Scientist: The target is an antibiotic biosynthesis monooxygenase from Campylobacterales: MSIKVVLNLNVESSLKKEFLLFLDENLPNVRSFNGCKHIKVYFNEDSLTMAIDEFWENKEKHQQYIEFIKQNGLMQKLQSYLSKDLELSYFDILDI

The starting antibody Fv, numbered sequentially along each chain, is: VH: EVQLVESGGGLIQPGGSLRLSCAASGLDFSISLLSWVRQAPGKGLEWVSVINNGGNTKYADSVKGRFTISRDNSKNTLYLQMNSLRAEDTAVYYCARDGMRSQSWGQGTLVTVSS VL: DIQMTQSPSSLSASVGDRVTITCQASQDIDDDLNWYQQKPGKAPKLLIYDSDTLGTGVPSRFSGSGSGTDFTFTISSLQPEDIATYYCQQQFSARPTFGQGTRLEIK

Colleague: Every structure and change in binding here is predicted, not measured.

Scientist: Could VH Asn52Phe cost the binder some of its grip?

Colleague: Yes, the predicted grip loosens greatly. In CDR-H2, Asn52 hydrogen-bonds to the backbone of target Asn29 and rests against target Ser32. The mutant has no reliable pose, plausibly because phenylalanine is bulkier and cannot make that bond.

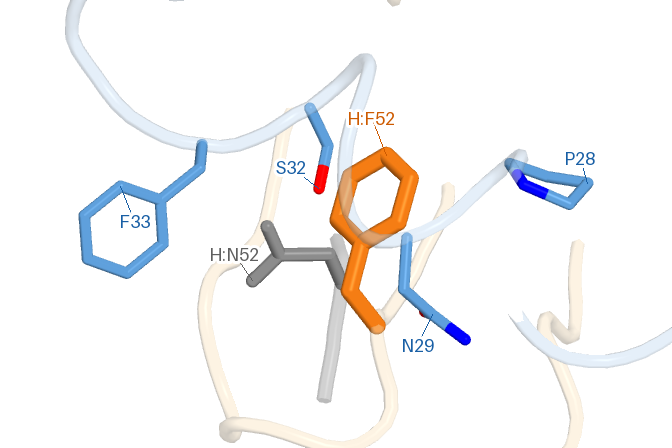
VH Asn52Phe near target Asn29 and Ser32, with the old side chain gray, the new orange and the target blue. The close-ups each come from a single predicted structure, whose polar contacts are dashed; the text follows the consensus of the predictions, so the two can differ.

Scientist: Should I expect VH Arg101His to boost binding?

Colleague: No, expect little change. This CDR-H3 residue stops packing against target Asp24 but keeps its backbone hydrogen bond there, which seems to matter more.

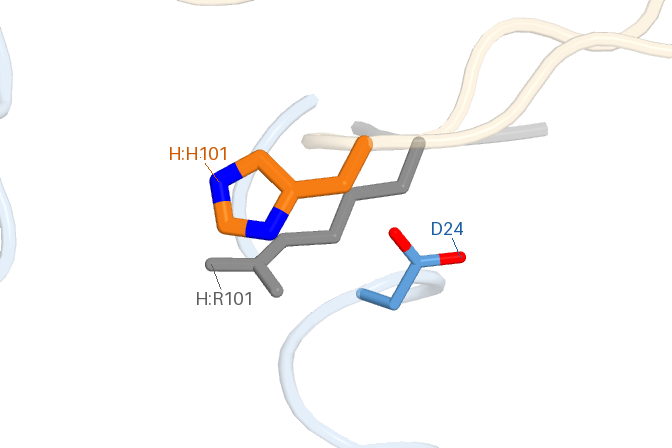
VH Arg101His beside target Asp24.

Scientist: Following VH Ser32Gly, VH Gly99Val and VL Phe92Leu, how does the binder compare with the best design so far?

Colleague: It is predicted to bind far worse. Originally, VH Ser32 bonds to target Glu25, Gly99 grazes target Asp24 and Pro28, and Phe92 leans on target His38. The mutant's placement is too uncertain to assign blame.

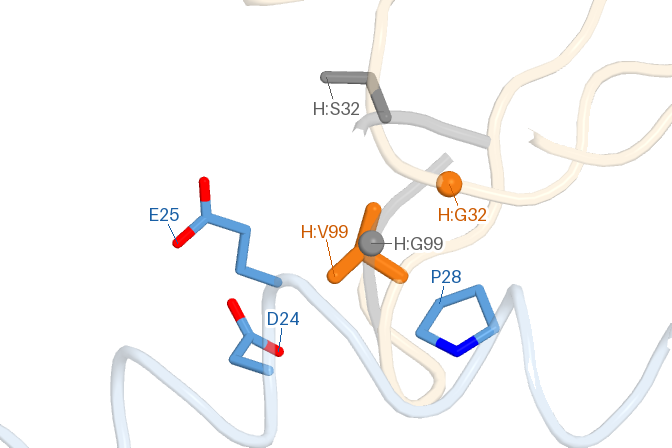
VH Gly99Val and Ser32Gly near target Asp24, Glu25 and Pro28.

Scientist: Is VH Leu33Ala with Asn52His and Met100Glu an upgrade?

Colleague: No, a large predicted downgrade, with no trustworthy pose. All three original residues contact the target's Asp24–Asn29 stretch. Replacing Met100, which packs against target Asp24, Leu27 and Pro28, might bring like charges together, but that mutation is not isolated.

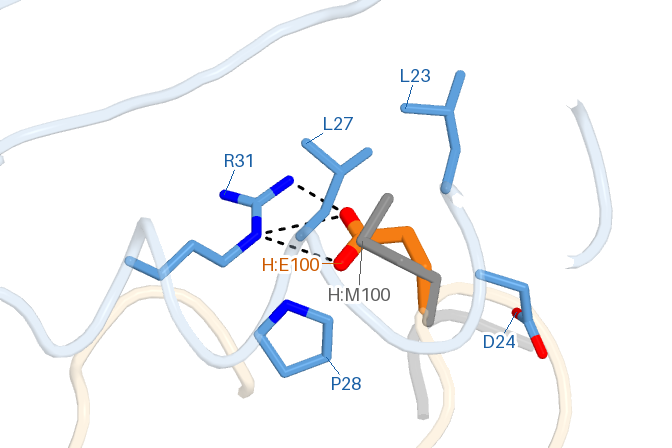
VH Met100Glu near target Asp24, Leu27 and Pro28.

Scientist: Does the VH Arg97Glu mutant bind more tightly?

Colleague: No, predicted binding is weaker. The CDR-H3 salt bridge to target Glu25 disappears, as does VH Ser32's bond to that residue. An acid probably suits this acidic patch poorly.

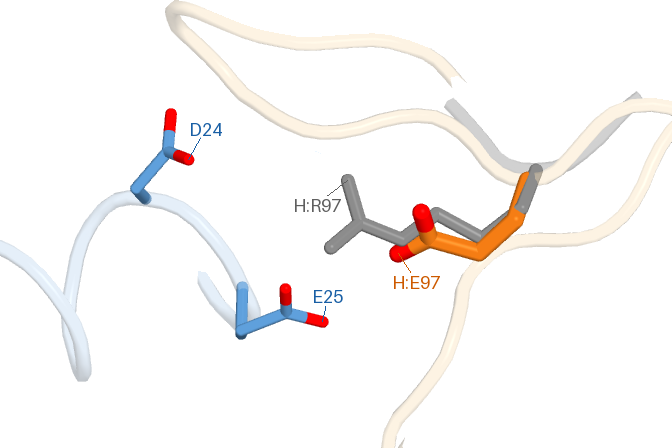
VH Arg97Glu near target Asp24 and Glu25.

Scientist: Could VH Asn56Ser, Met100Leu and Ser102Asn loosen the grip?

Colleague: Yes, the modelled grip loosens. In CDR-H2, Ser56 trades packing on target Phe33 and Asn34 for bonds to the target backbone. Leu100 no longer reaches target Leu27, and positions 100 and 102 each lose a bond to target Asp24. Those losses may outweigh the gains.

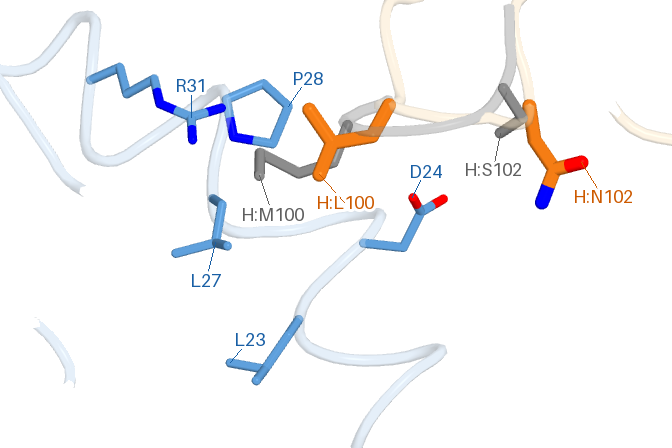
VH Met100Leu and Ser102Asn near target Asp24, Leu27 and Pro28.

Scientist: Should I expect a boost from VH Ile31Phe with Arg101Leu?

Colleague: No, expect a decline. Leu101 preserves the contacts with target Asp24, while in CDR-H1, Phe31 packs against target Leu74 instead of Glu25. VH Met100 loses target Leu27, Pro28 and a backbone bond to Asp24, so the cost may be indirect.

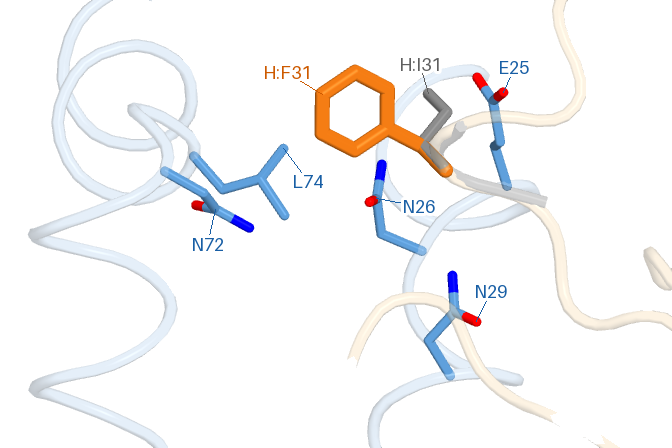
VH Ile31Phe near target Glu25, Asn29 and Leu74.

Scientist: Following VH Leu33Ala alone, how does the binder compare?

Colleague: It is predicted to bind better and becomes the best design so far. Alanine keeps this CDR-H1 position against target Pro28 and Asn29 and adds a backbone bond to Asn29. VH Asp98 now meets target Pro28 and VL Gln91 bonds to target Arg31, though VH Lys58 and VL Asp30 each lose a bond. The smaller side chain may let the loops settle closer.

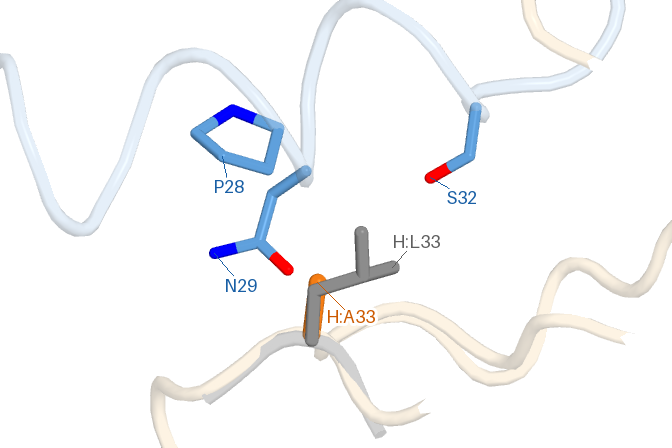
VH Leu33Ala against target Pro28 and Asn29.

Scientist: With Ala33 carried forward, is VH Gly54Met plus Asp98Asn an upgrade?

Colleague: No, a predicted downgrade. Met54 extends from CDR-H2 onto target Phe33, Tyr65 and Phe68, but VH Asn53 loses Phe68, and the uncharged Asn98 only brushes target Pro28. Either mutation could be responsible.

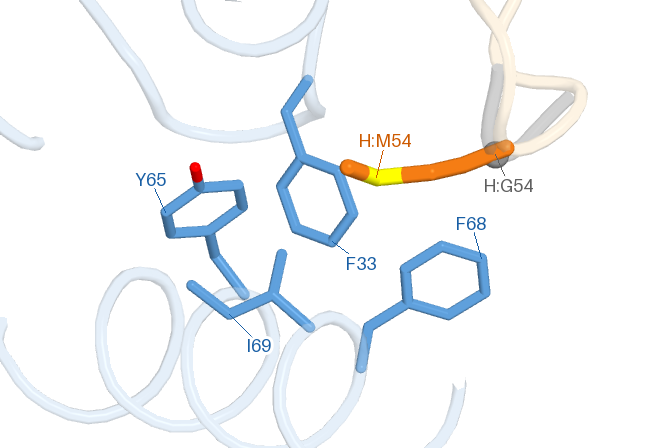
VH Gly54Met near target Phe33, Tyr65 and Phe68.

Scientist: Does the mutant with VH Arg101Asn, VL Asp32Tyr and VL Phe92Gln bind more tightly?

Colleague: No, modelled binding is weaker. Asn101 keeps its backbone bond to target Asp24. In CDR-L1, Tyr32 replaces a salt bridge to target Lys40 with packing against Lys40 and Arg31, and in CDR-L3, Gln92 loses a backbone bond to target His38. The VL losses are the likelier cause.

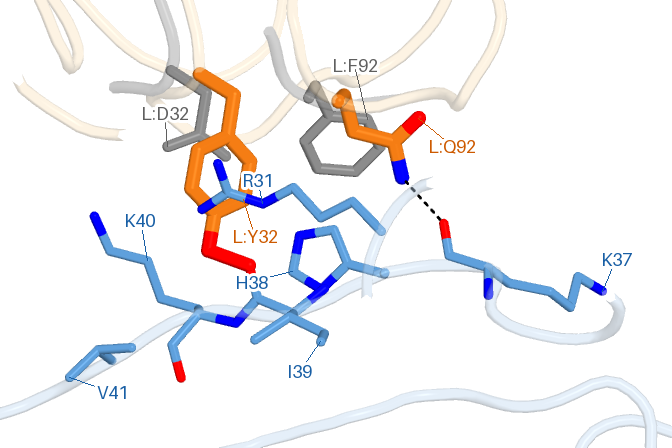
VL Asp32Tyr and Phe92Gln near target Arg31, His38 and Lys40.

Scientist: Could VH Ser32Gly with VL Phe92Leu cost some grip?

Colleague: Yes, the predicted grip loosens. Glycine lacks the hydroxyl that bonds to target Glu25, and leucine still touches target His38 but loses the backbone bond. The decline is milder than when VH Gly99Val accompanied them, although Ala33 is also present now.

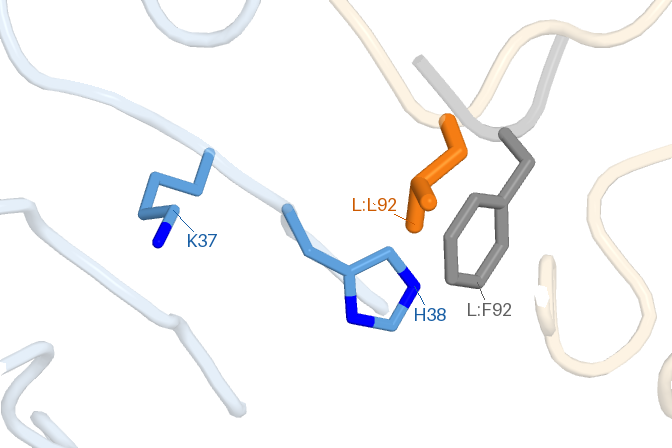
VL Phe92Leu near target Lys37 and His38.

Scientist: Should I expect VH Asn53Gln with Lys58Tyr to boost binding?

Colleague: No, expect a decline. In CDR-H2, Gln53 retains target Asn29 and Phe68, and Tyr58 bonds to the backbone of target Ser32, which lysine only skimmed. However, VH Ala33's bond to target Asn29 and VH Asp98's packing on target Pro28 vanish, perhaps undoing the earlier gain.

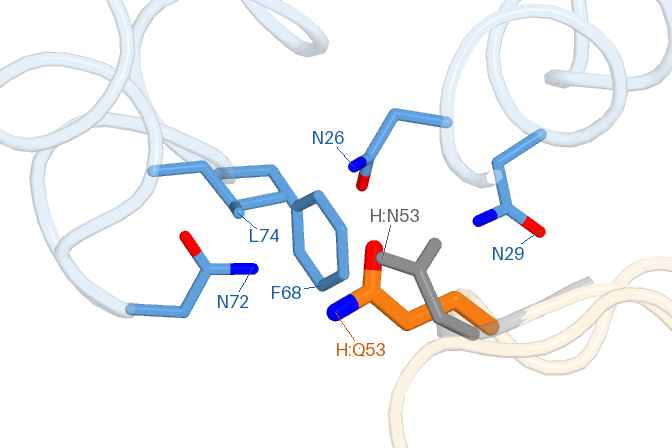
VH Asn53Gln near target Asn29 and Phe68.

Scientist: Following VH Asn53Leu, Lys58Gln and Gly99Arg, how does it compare?

Colleague: It is predicted to bind comparably. Leu53 keeps the same contacts, and Gln58 stays marginal. Arg99 gains a salt bridge to target Asp24 while VH Ser102 loses its bond there, possibly an even trade.

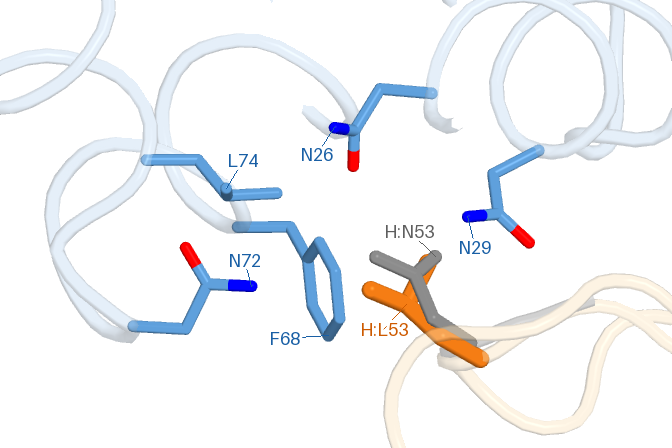
VH Asn53Leu near target Asn29 and Phe68.

Scientist: Is VH Gly54Ala with VH Asp98Glu and VL Phe92Tyr an upgrade?

Colleague: Yes, a predicted upgrade, and all three carry forward. Ala54 packs against target Phe33 and Phe68 without displacing VH Asn53, while Glu98 and Tyr92 preserve the contacts with target Pro28 and His38. The added methyl group is a plausible contributor, but its effect is not isolated.

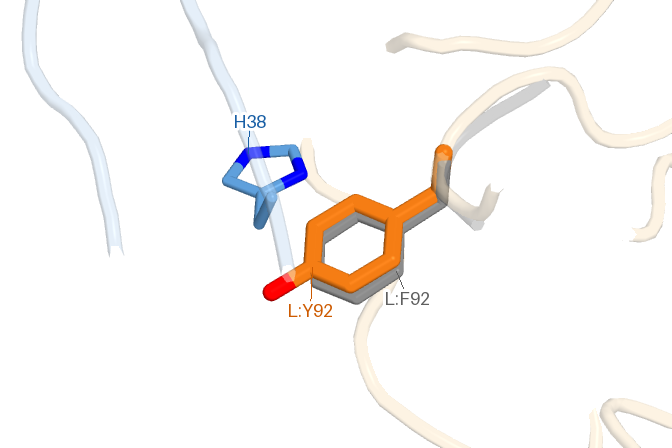
VL Phe92Tyr beside target His38.

Scientist: Does the VH Arg101Lys mutant bind more tightly than that design?

Colleague: No, predicted binding is essentially unchanged. Like histidine, lysine gives up packing against target Asp24 but keeps the backbone bond.

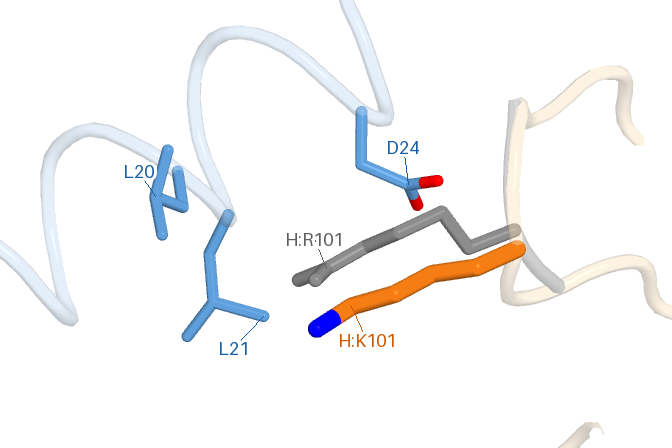
VH Arg101Lys near target Leu20, Leu21 and Asp24.

Scientist: Could VH Ile31Met with VL Pro96Leu cost some grip?

Colleague: No, the predicted grip tightens, and both are kept. Met31 retains the backbone bond to target Asn29 and reaches target Leu74. In CDR-L3, Leu96 grazes target Arg31, where proline made no lasting contact. Arg31 loses VH Met100 but gains a salt bridge with VH Glu98 and packing with VL Gln91. Either mutation could drive this rearrangement.

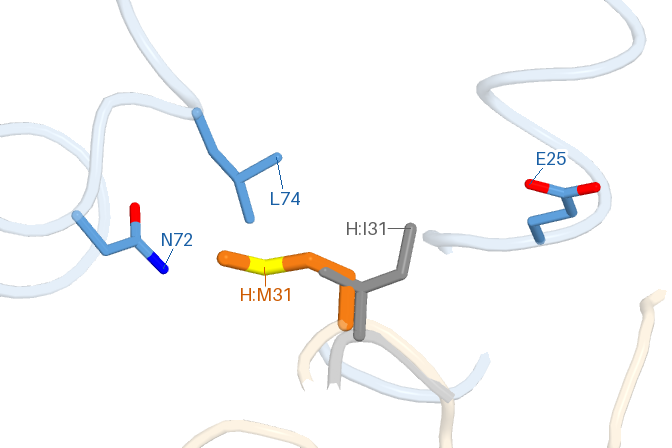
VH Ile31Met near target Glu25, Asn72 and Leu74.

Scientist: Should I expect VH Asn52Tyr to boost binding?

Colleague: No, expect a steep decline. Tyrosine packs against target Pro28 and Ser32 but loses the bond to target Asn29, and VH Ala33 loses both Pro28 and Asn29. VH Asn56 gains bonds to target Ser32, apparently too little to compensate. As with phenylalanine, the ring seems too bulky.

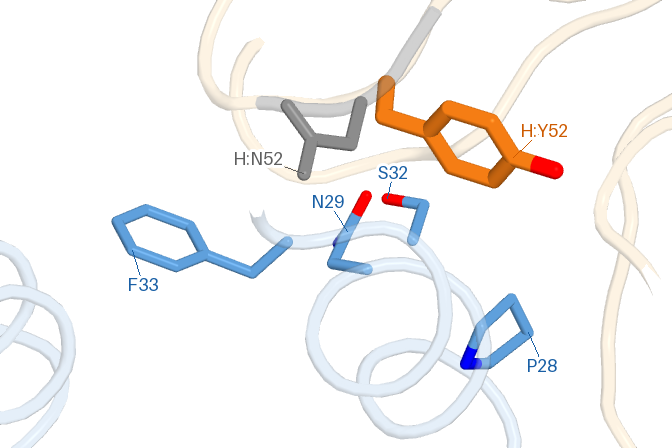
VH Asn52Tyr near target Pro28, Asn29 and Ser32.

Scientist: Which design is best overall?

Colleague: The one with VH Ile31Met, Leu33Ala, Gly54Ala and Asp98Glu, plus VL Phe92Tyr and Pro96Leu. It has a confident pose and is predicted to bind far better than the start: VH: EVQLVESGGGLIQPGGSLRLSCAASGLDFSMSALSWVRQAPGKGLEWVSVINNAGNTKYADSVKGRFTISRDNSKNTLYLQMNSLRAEDTAVYYCAREGMRSQSWGQGTLVTVSS VL: DIQMTQSPSSLSASVGDRVTITCQASQDIDDDLNWYQQKPGKAPKLLIYDSDTLGTGVPSRFSGSGSGTDFTFTISSLQPEDIATYYCQQQYSARLTFGQGTRLEIK

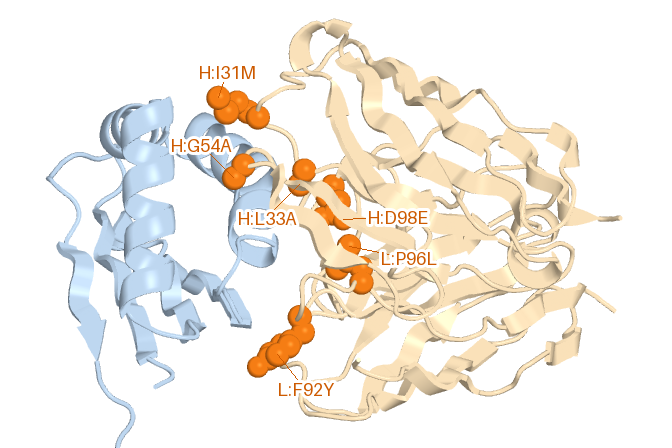
The final complex, with the target pale blue, the binder pale orange and the changed side chains as orange spheres.

Scientist: What does this target want from a binder?

Colleague: The predictions favor a close fit along its Asp24–Ser32 helix, with small Ala33 and hydrogen-bonding Asn52 in VH meeting target Asn29, and long, nonpolar VH Met100 covering target Leu27 and Pro28. They favor complementary charges: VH Arg97 near target Glu25, VH Glu98 at target Arg31, and VL Asp31 and Asp32 at target Lys40.

Evidence from combined mutations, which is less certain, supports flexible methionine at VH 31, small alanine at VH 54, serine at VH 32 and 102, an aromatic at VL 92 and leucine at VL 96. VH 101 tolerates histidine or lysine, probably because it works through its backbone. Avoid rings at VH 52, an acid at VH 97, and new contacts that displace existing ones around target Pro28 and Asn29.